Reading a minibinder interface on a calmodulin-like protein

The target is calmodulin-like isoform X1 from the mussel Mytilus, and the binder is a 63-residue minibinder with two helices.

Target sequence: MTSADNLPLQYVTDPKEQLNLEFKEAFLMVDKTDTGIIPKTELGKCVRALGLNPPEIEISAIQATVDPEGNETIDYETFLSYVETKSKEVHPDDELREALRVFDRDDNGYISAEELKRMMLTSGESLTEEEADEMMKLADKEGNGRVNYDDFVNMMLSV

Starting binder: SRPLTREEFVDIFKRFIQDLMKELHEIEASGELEKMSEEERRDVADLKKFAKAGMRYLYKILN

In silico complex, binder last:
Amino acid sequence: MTSADNLPLQYVTDPKEQLNLEFKEAFLMVDKTDTGIIPKTELGKCVRALGLNPPEIEISAIQATVDPEGNETIDYETFLSYVETKSKEVHPDDELREALRVFDRDDNGYISAEELKRMMLTSGESLTEEEADEMMKLADKEGNGRVNYDDFVNMMLSV
Amino acid sequence: SRPLTREEFVDIFKRFIQDLMKELHEIEASGELEKMSEEERRDVADLKKFAKAGMRYLYKILN
């Protein structure tokens, strides 16, 4: 068997388990042979692959192990502890805002309601058109086909 | 104002994100990315960023 790619496609729908898979995938992007360690110089790459952007001084301060040849390395446990902590520091509002910002390529604060609805209805089979329409009513407050995603995020997280 | 409750909204968004994650995994597993144009691969990468951020949001509000 030359690859672990034969793992079952059955994946968990639980957000915590999915996040743990993403942490492992980010680490394995550098640790391609799954040795459980990476060079400290590659740590920032793994952290940024998770959408985290801590200052470089913070990344540089992470405690590394020194191998017999003098190279600084980071093991998966140290990486995991760090990114779990950093992920918790990101507010839910900011997570959703950054998610929606991906579609605002002009950085004008708006995304197309029609495009968002289309994605909701074509990405799978679990949403009805009625459910997508109800969400779009919330998102498109002005009724003009554009979603102000900052307002949308703020409204979603107010109680 | 007419009411999706917060719980209903979160459920709809959760199902949307989970569908999207599943579809993106299937695209990656099927080899379809290799057949896509560079623009199409960038669109898939952007959707993947969106879906992952959505899952982080869901993790935080459900836990």
């Amino acid at each position: 068997m030359t690859s672990a790619d034969n793992l079952p496609l059955q994946y968990v729908t639980d957000p915590k388990e999915q996040l743990n898979l993403e942490f492992k995938e980010a680490f394995l992007m550098v640790d391609k042979t799954d040795t459980g360690i990476i060079p400290k110089t590659e740590l920032g790459k793994c952290v940024r692959a998770l959408g985290l952007n801590p200052p470089e001084i913070e990344i540089s301060a992470i405690q590394a192990t020194v191998d017999p040849e003098g190279n600084e390395t980071i093991d998966y446990e140290t990486f995991l502890s760090y990114v779990e902590t950093k992920s918790k520091e990101v507010h839910p509002d900011d997570e959703l805002r950054e998610a929606l910002r991906v579609f605002d390529r002009d950085d004008n604060g708006y995304i197309s309601a029609e495009e968002l609805k289309r994605m909701m209805l074509t990405s799978g089979e679990s949403l009805t058109e009625e459910e997508a329409d109800e969400m779009m009513k919330l998102a498109d407050k002005e009724g003009n086909g554009r979603v102000n995603y900052d307002d949308f995020v703020n409204m979603m997280l107010s109680v | 104002s007419r009411p999706l409750t917060r719980e209903e909204f979160v459920d709809i968004f959760k199902r949307f994100i989970q569908d999207l994650m599943k579809e993106l995994h299937e695209i990656e597993a099927s080899g379809e990315l290799e057949k896509m144009s560079e623009e199409e691969r960038r669109d898939v990468a952007d959707l993947k960023k969106f879906a992952k951020a959505g899952m982080r949001y869901l993790y935080k509000i459900l836990n």

The target's site combines hydrophobic residues, including L96, F103, M119, M135 and M156, with a loop at T122 to L127 and an N-terminal stretch from L9 to E22. Every structure here, and every gain, loss or tie, is computed rather than measured. Each trial mutates the parent sequence, the best design so far, and only an improvement is carried forward.

Problem 1. Binder D19, in the first helix, lies against target S123 and G124 and hydrogen-bonds to S126. What does D19F do?

Solution. It is predicted to be deleterious. The binder cannot be placed reliably, so the cause is uncertain, but a bulky ring may fit this polar loop poorly.

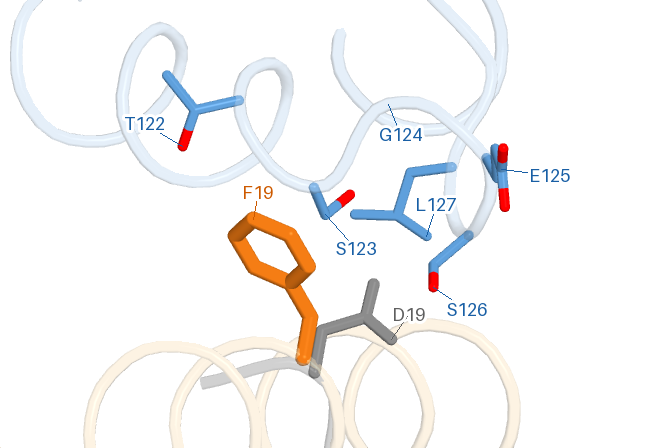
D19F beside target T122 to L127, with the old side chain gray, the new one orange and target residues blue. Only one of the repeated predictions is pictured each time, with dashes for its possible hydrogen bonds; only those that persist from model to model count as bonds in the text.

Problem 2. Binder R6, early in the first helix, grazes target M156 and V159, while D19 bonds to target S126. How does R6K with D19S fare?

Solution. The pair is predicted to be neutral. K6 stays marginal, and S19 hydrogen-bonds to the backbone of target S123, perhaps compensating for the lost bonds.

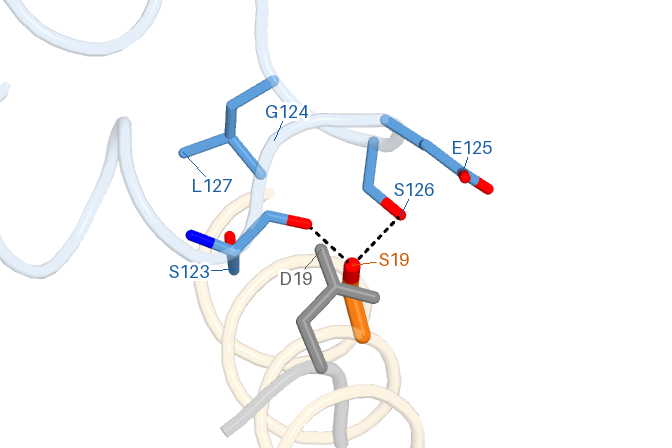
D19S beside target S123 to L127.

Problem 3. Binder K49, in the second helix, only brushes target V102. What follows from K49F?

Solution. The modelled interface improves, and K49F enters the parent sequence. The ring rests on target A99 and V102, a nonpolar surface that probably suits it better than lysine. Binder R6 and V10 also gain contacts near the target's C-terminus.

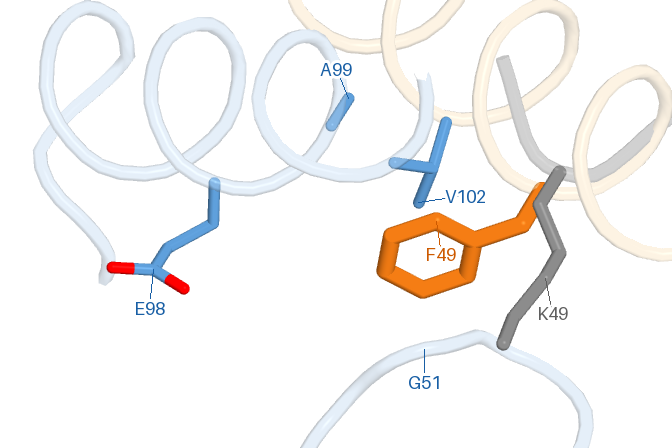
K49F with target E98, A99 and V102.

Problem 4. Binder L4, in the opening loop, lies against target E134, M135 and L138. What does L4K do?

Solution. The variant is expected to be a weaker binder. Lysine finds no lasting contact despite the nearby glutamate, suggesting that nonpolar packing matters more here than charge.

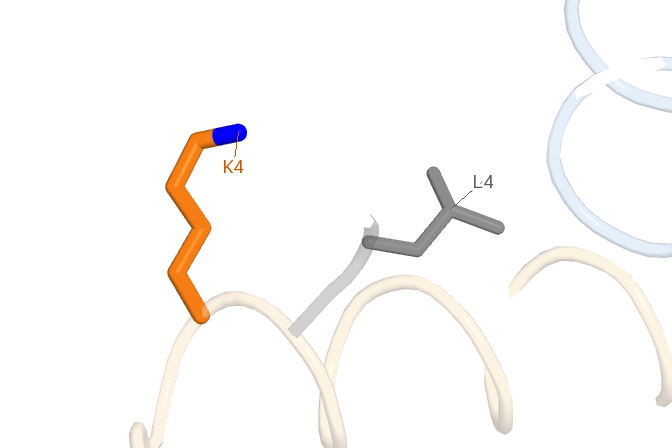
L4K, with the old binder laid onto the new pose.

Problem 5. Binder R2, in the same loop, skims target E134. R15, in the first helix, touches target L127, bonds to the S126 backbone and forms a salt bridge with E131. What about R2I with R15Y?

Solution. The pair is computed to be unfavorable. I2 has no stable partner and Y15 keeps only L127. The lost polar contacts may contribute, but neither mutation is tested alone.

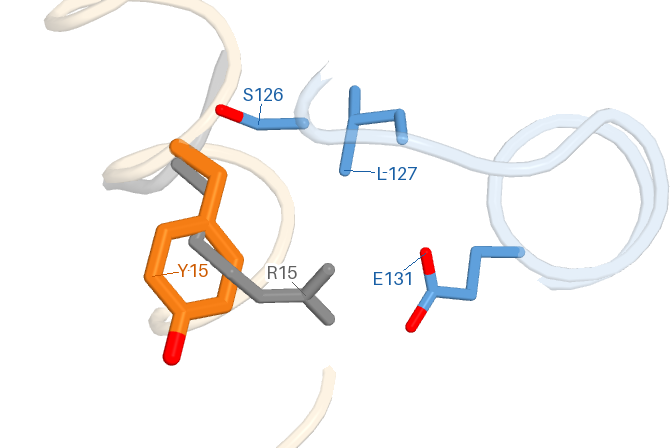
R15Y with target S126, L127 and E131.

Problem 6. Binder R15 bridges to target E131, and M21, further along the helix, touches target Q18. How does R15N with M21Y compare?

Solution. The modelled interface deteriorates sharply. Y21 adds target Y11, but N15 keeps only a backbone hydrogen bond to S126. Either the shortened side chain or the added ring could be responsible.

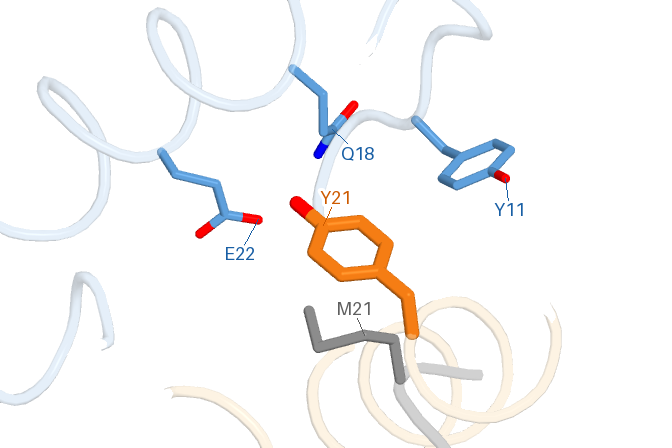
M21Y with target Y11, Q18 and E22.

Problem 7. Binder F9, in the first helix, sits among target M135, L138, F152, M155 and M156. What happens with F9D?

Solution. The variant is expected to be a much weaker binder. No trustworthy pose emerges, plausibly because burying a carboxylate in this hydrophobic pocket is costly.

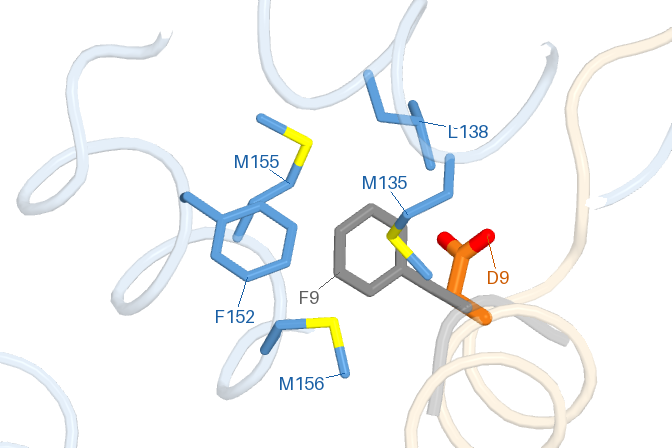
F9D with target M135, L138, F152, M155 and M156.

Problem 8. Binder L4 contacts target E134, M135 and L138. What does L4M do?

Solution. The mutation is predicted to be neutral. Methionine reaches the same residues, so another hydrophobic chain apparently serves equally well.

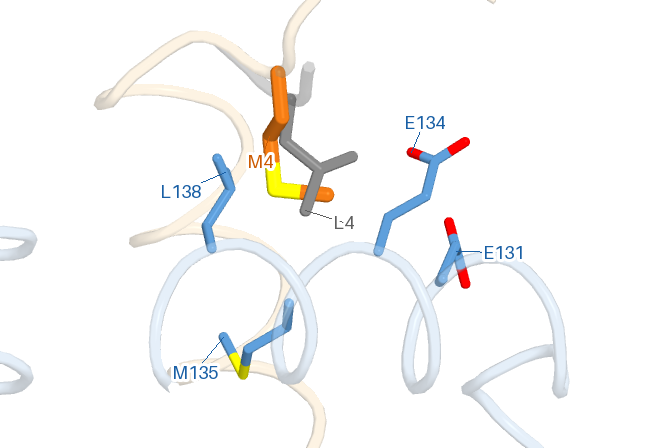
L4M with target E134, M135 and L138.

Problem 9. Binder F16, midway along the first helix, presses against target L116, M119 and M120. How does F16N fare?

Solution. It is far inferior by the score. There is no dependable pose to inspect, though a polar amide may be poorly accommodated among these nonpolar side chains.

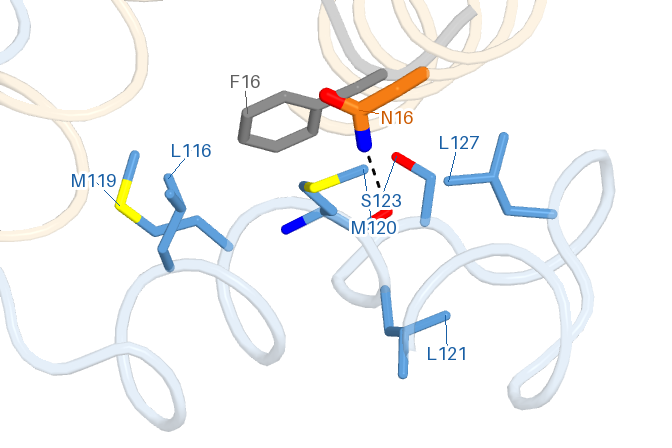
F16N with target L116, M119 and M120.

Problem 10. Binder F49 covers target A99 and V102. Does adding a hydroxyl through F49Y matter?

Solution. The two designs are level by the score. Tyrosine covers the same residues, suggesting that the ring is the useful part.

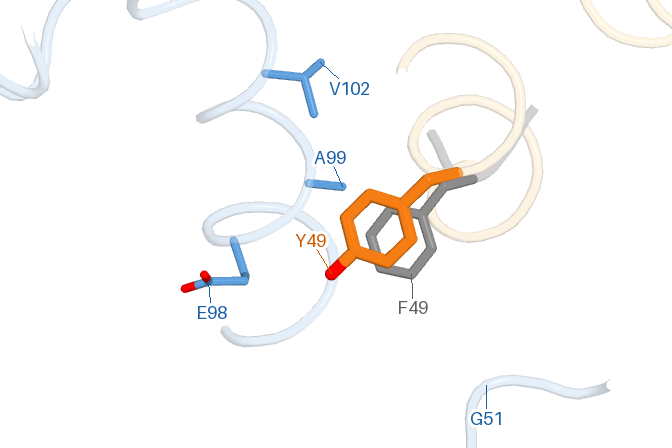
F49Y with target E98, A99 and V102.

Problem 11. Binder Y59, late in the second helix, leans on target P15, K16 and L19. What does Y59K do?

Solution. It is predicted to be neutral. K59 holds no persistent contact, while binder F50 and A53 pick up target L96. These shifts may compensate, or the tyrosine may contribute little.

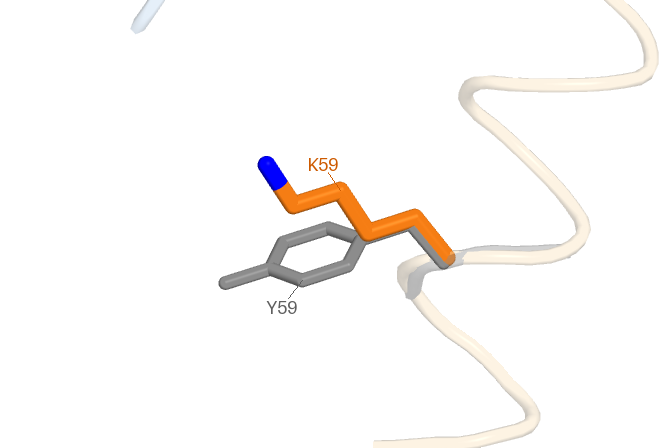
Y59K, with the old binder laid onto the new pose.

Problem 12. Binder L4 still meets target E134, M135 and L138. What about its isomer, in L4I?

Solution. The computed effect is negligible. Isoleucine retains E134 and L138, which seems to be enough packing for this position.

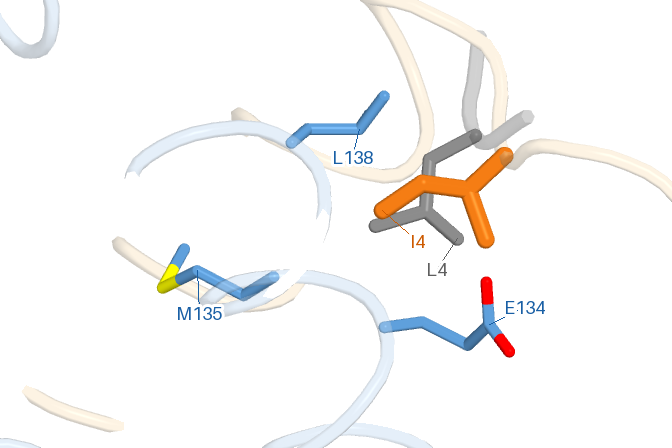
L4I with target E134, M135 and L138.

Problem 13. Binder R6 now lies along target M156, L157 and S158 and bonds to the L157 backbone. What does R6K do alone?

Solution. It is computed to be unfavorable. Lysine touches only V159 and loses the hydrogen bond. In trial 2, arginine was hardly engaged and probably had less to lose.

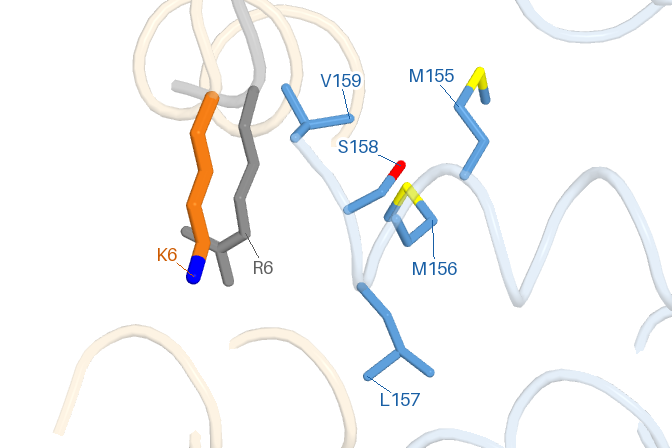
R6K beside target M155 to V159.

Problem 14. Binder R15 engages target S126, L127 and E131, and D46, in the second helix, touches target V102. What follows from R15H with D46M?

Solution. The pair is predicted to be strongly deleterious. The binder's placement becomes uncertain, so contacts cannot explain the loss or assign it to either mutation.

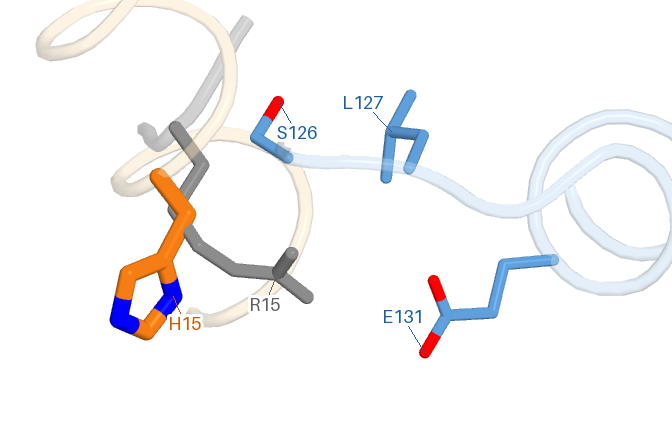
R15H with target S126, L127 and E131.

Problem 15. Binder Y57, in the second helix, contacts target P92, L96 and M156 and hydrogen-bonds to the M156 backbone. What does Y57F do?

Solution. The variant is expected to be a much stronger binder and becomes the parent sequence. F57 gives up the hydrogen bond but keeps its neighbors and adds target D93, V153 and L157, while binder K60 gains a salt bridge to D93. Without the hydroxyl, the ring probably settles more snugly into this largely nonpolar pocket.

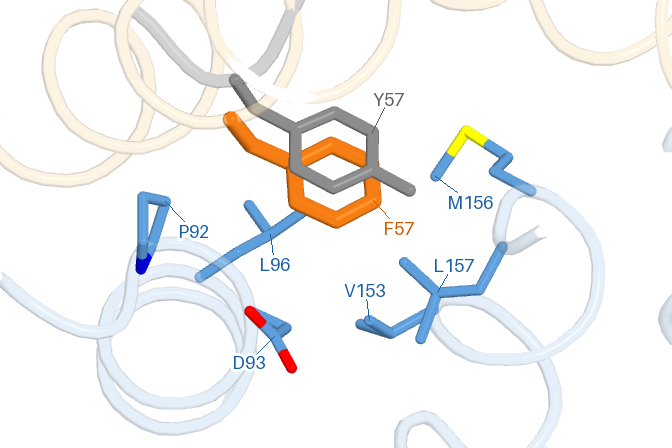
Y57F with target P92, D93, L96, V153, M156 and L157.

Problem 16. Binder F16 contacts target L116, M119 and M120, and D46 touches target V102. How does F16G with D46S fare?

Solution. The pair is predicted to be beneficial, and both mutations join the parent sequence. G16 scarcely reaches the target, but S46 meets target F103, binder F13 gains target M120, and D19 bonds to the target's L127 backbone. Removing the ring may let neighbors repack without introducing a polar group as F16N does. Neither mutation can be credited alone.

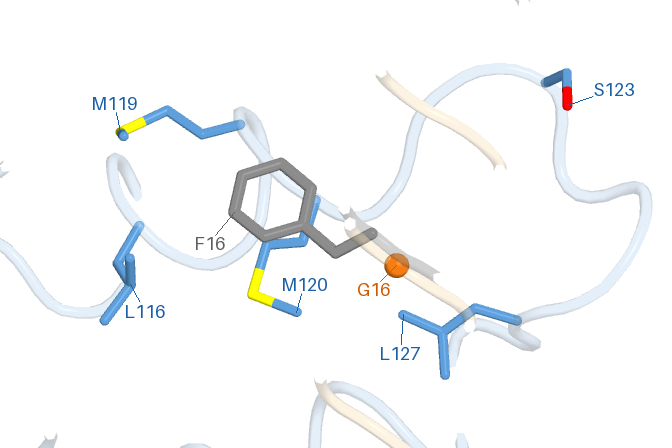
F16G with target L116, M119, M120 and L127.

Problem 17. Binder R15 still bonds to target S126 and E131, and F49 covers target A99 and V102. What about R15P with F49N?

Solution. The modelled interface deteriorates. P15 touches S126 and L127 without polar bonds, and N49 merely grazes A99. Proline may strain the helix, and losing the ring may also cost packing.

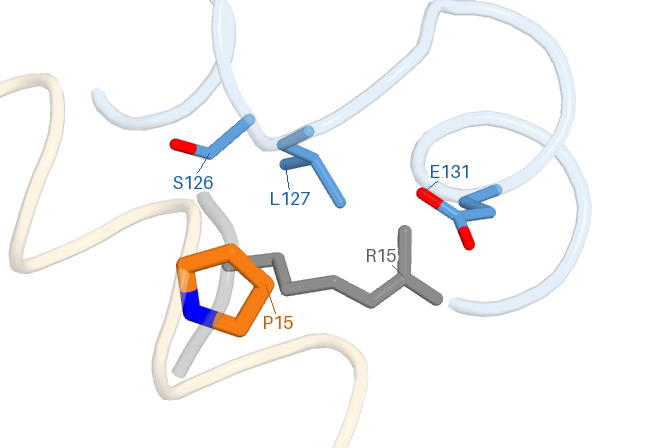
R15P with target S126, L127 and E131.

Problem 18. Binder F50, in the second helix, sits among target L96, A99, L100, M119 and M120. What does F50Q do?

Solution. It is computed to be highly unfavorable. Glutamine bonds to the backbone of target E98 and A99 and touches V102, but leaves the leucines and methionines. The new bonds apparently cannot replace that hydrophobic burial.

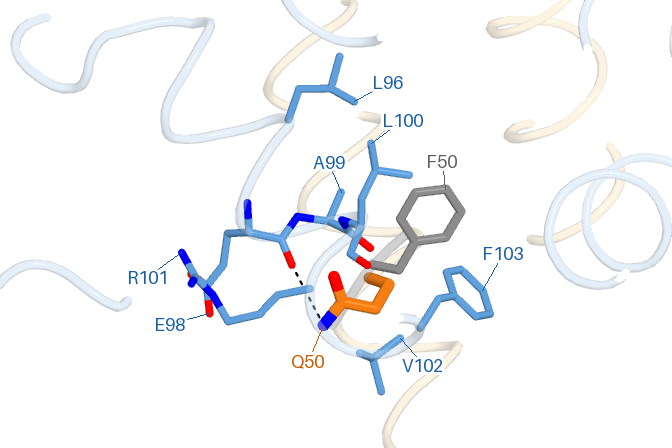
F50Q with target L96, E98, A99, L100 and V102.

Problem 19. Binder R15 pairs with target E131, while K22, in the same helix, touches target Y11 and pairs with E125. How does R15Q with K22T compare?

Solution. The pair is predicted to be neutral. Q15 keeps target L127 and T22 keeps Y11, but the salt bridges disappear. They seem dispensable in this design, which cautions against blaming earlier losses on the E131 bridge alone.

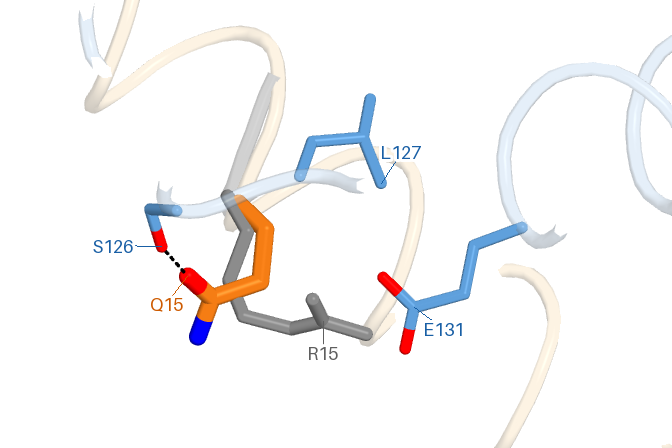
R15Q with target S126, L127 and E131.

The best design comes from trial 16. It carries F16G, D46S, K49F and Y57F, has a confidently modelled interface, and is expected to be a much stronger binder than the start.

Final binder: SRPLTREEFVDIFKRGIQDLMKELHEIEASGELEKMSEEERRDVASLKFFAKAGMRFLYKILN

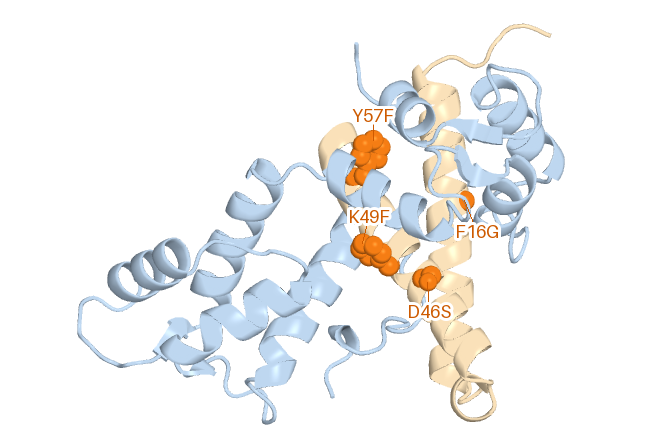
The final complex, with the target pale blue, the binder pale orange and side chains that differ from the start as orange spheres.

The predictions favor a binder built around hydrophobic rings: F9 against target M135 and F152, F50 against target L100 and M119, and phenylalanine over tyrosine at position 57, between target P92 and M156. Binder position 49 takes either ring over target A99 and V102, and position 4 accepts leucine, methionine or isoleucine. Glycine at 16 and serine at 46 are favored as a pair.

Among polar binder positions, the predictions favor arginine at 6 for the target's C-terminal backbone and a small hydrogen-bonding residue at 19. Arginine is a reasonable default at 15, although glutamine is tolerated alongside K22T. They argue against lysine at 4, aspartate at 9, an amide at 16 or 50, and a bulky ring at 19.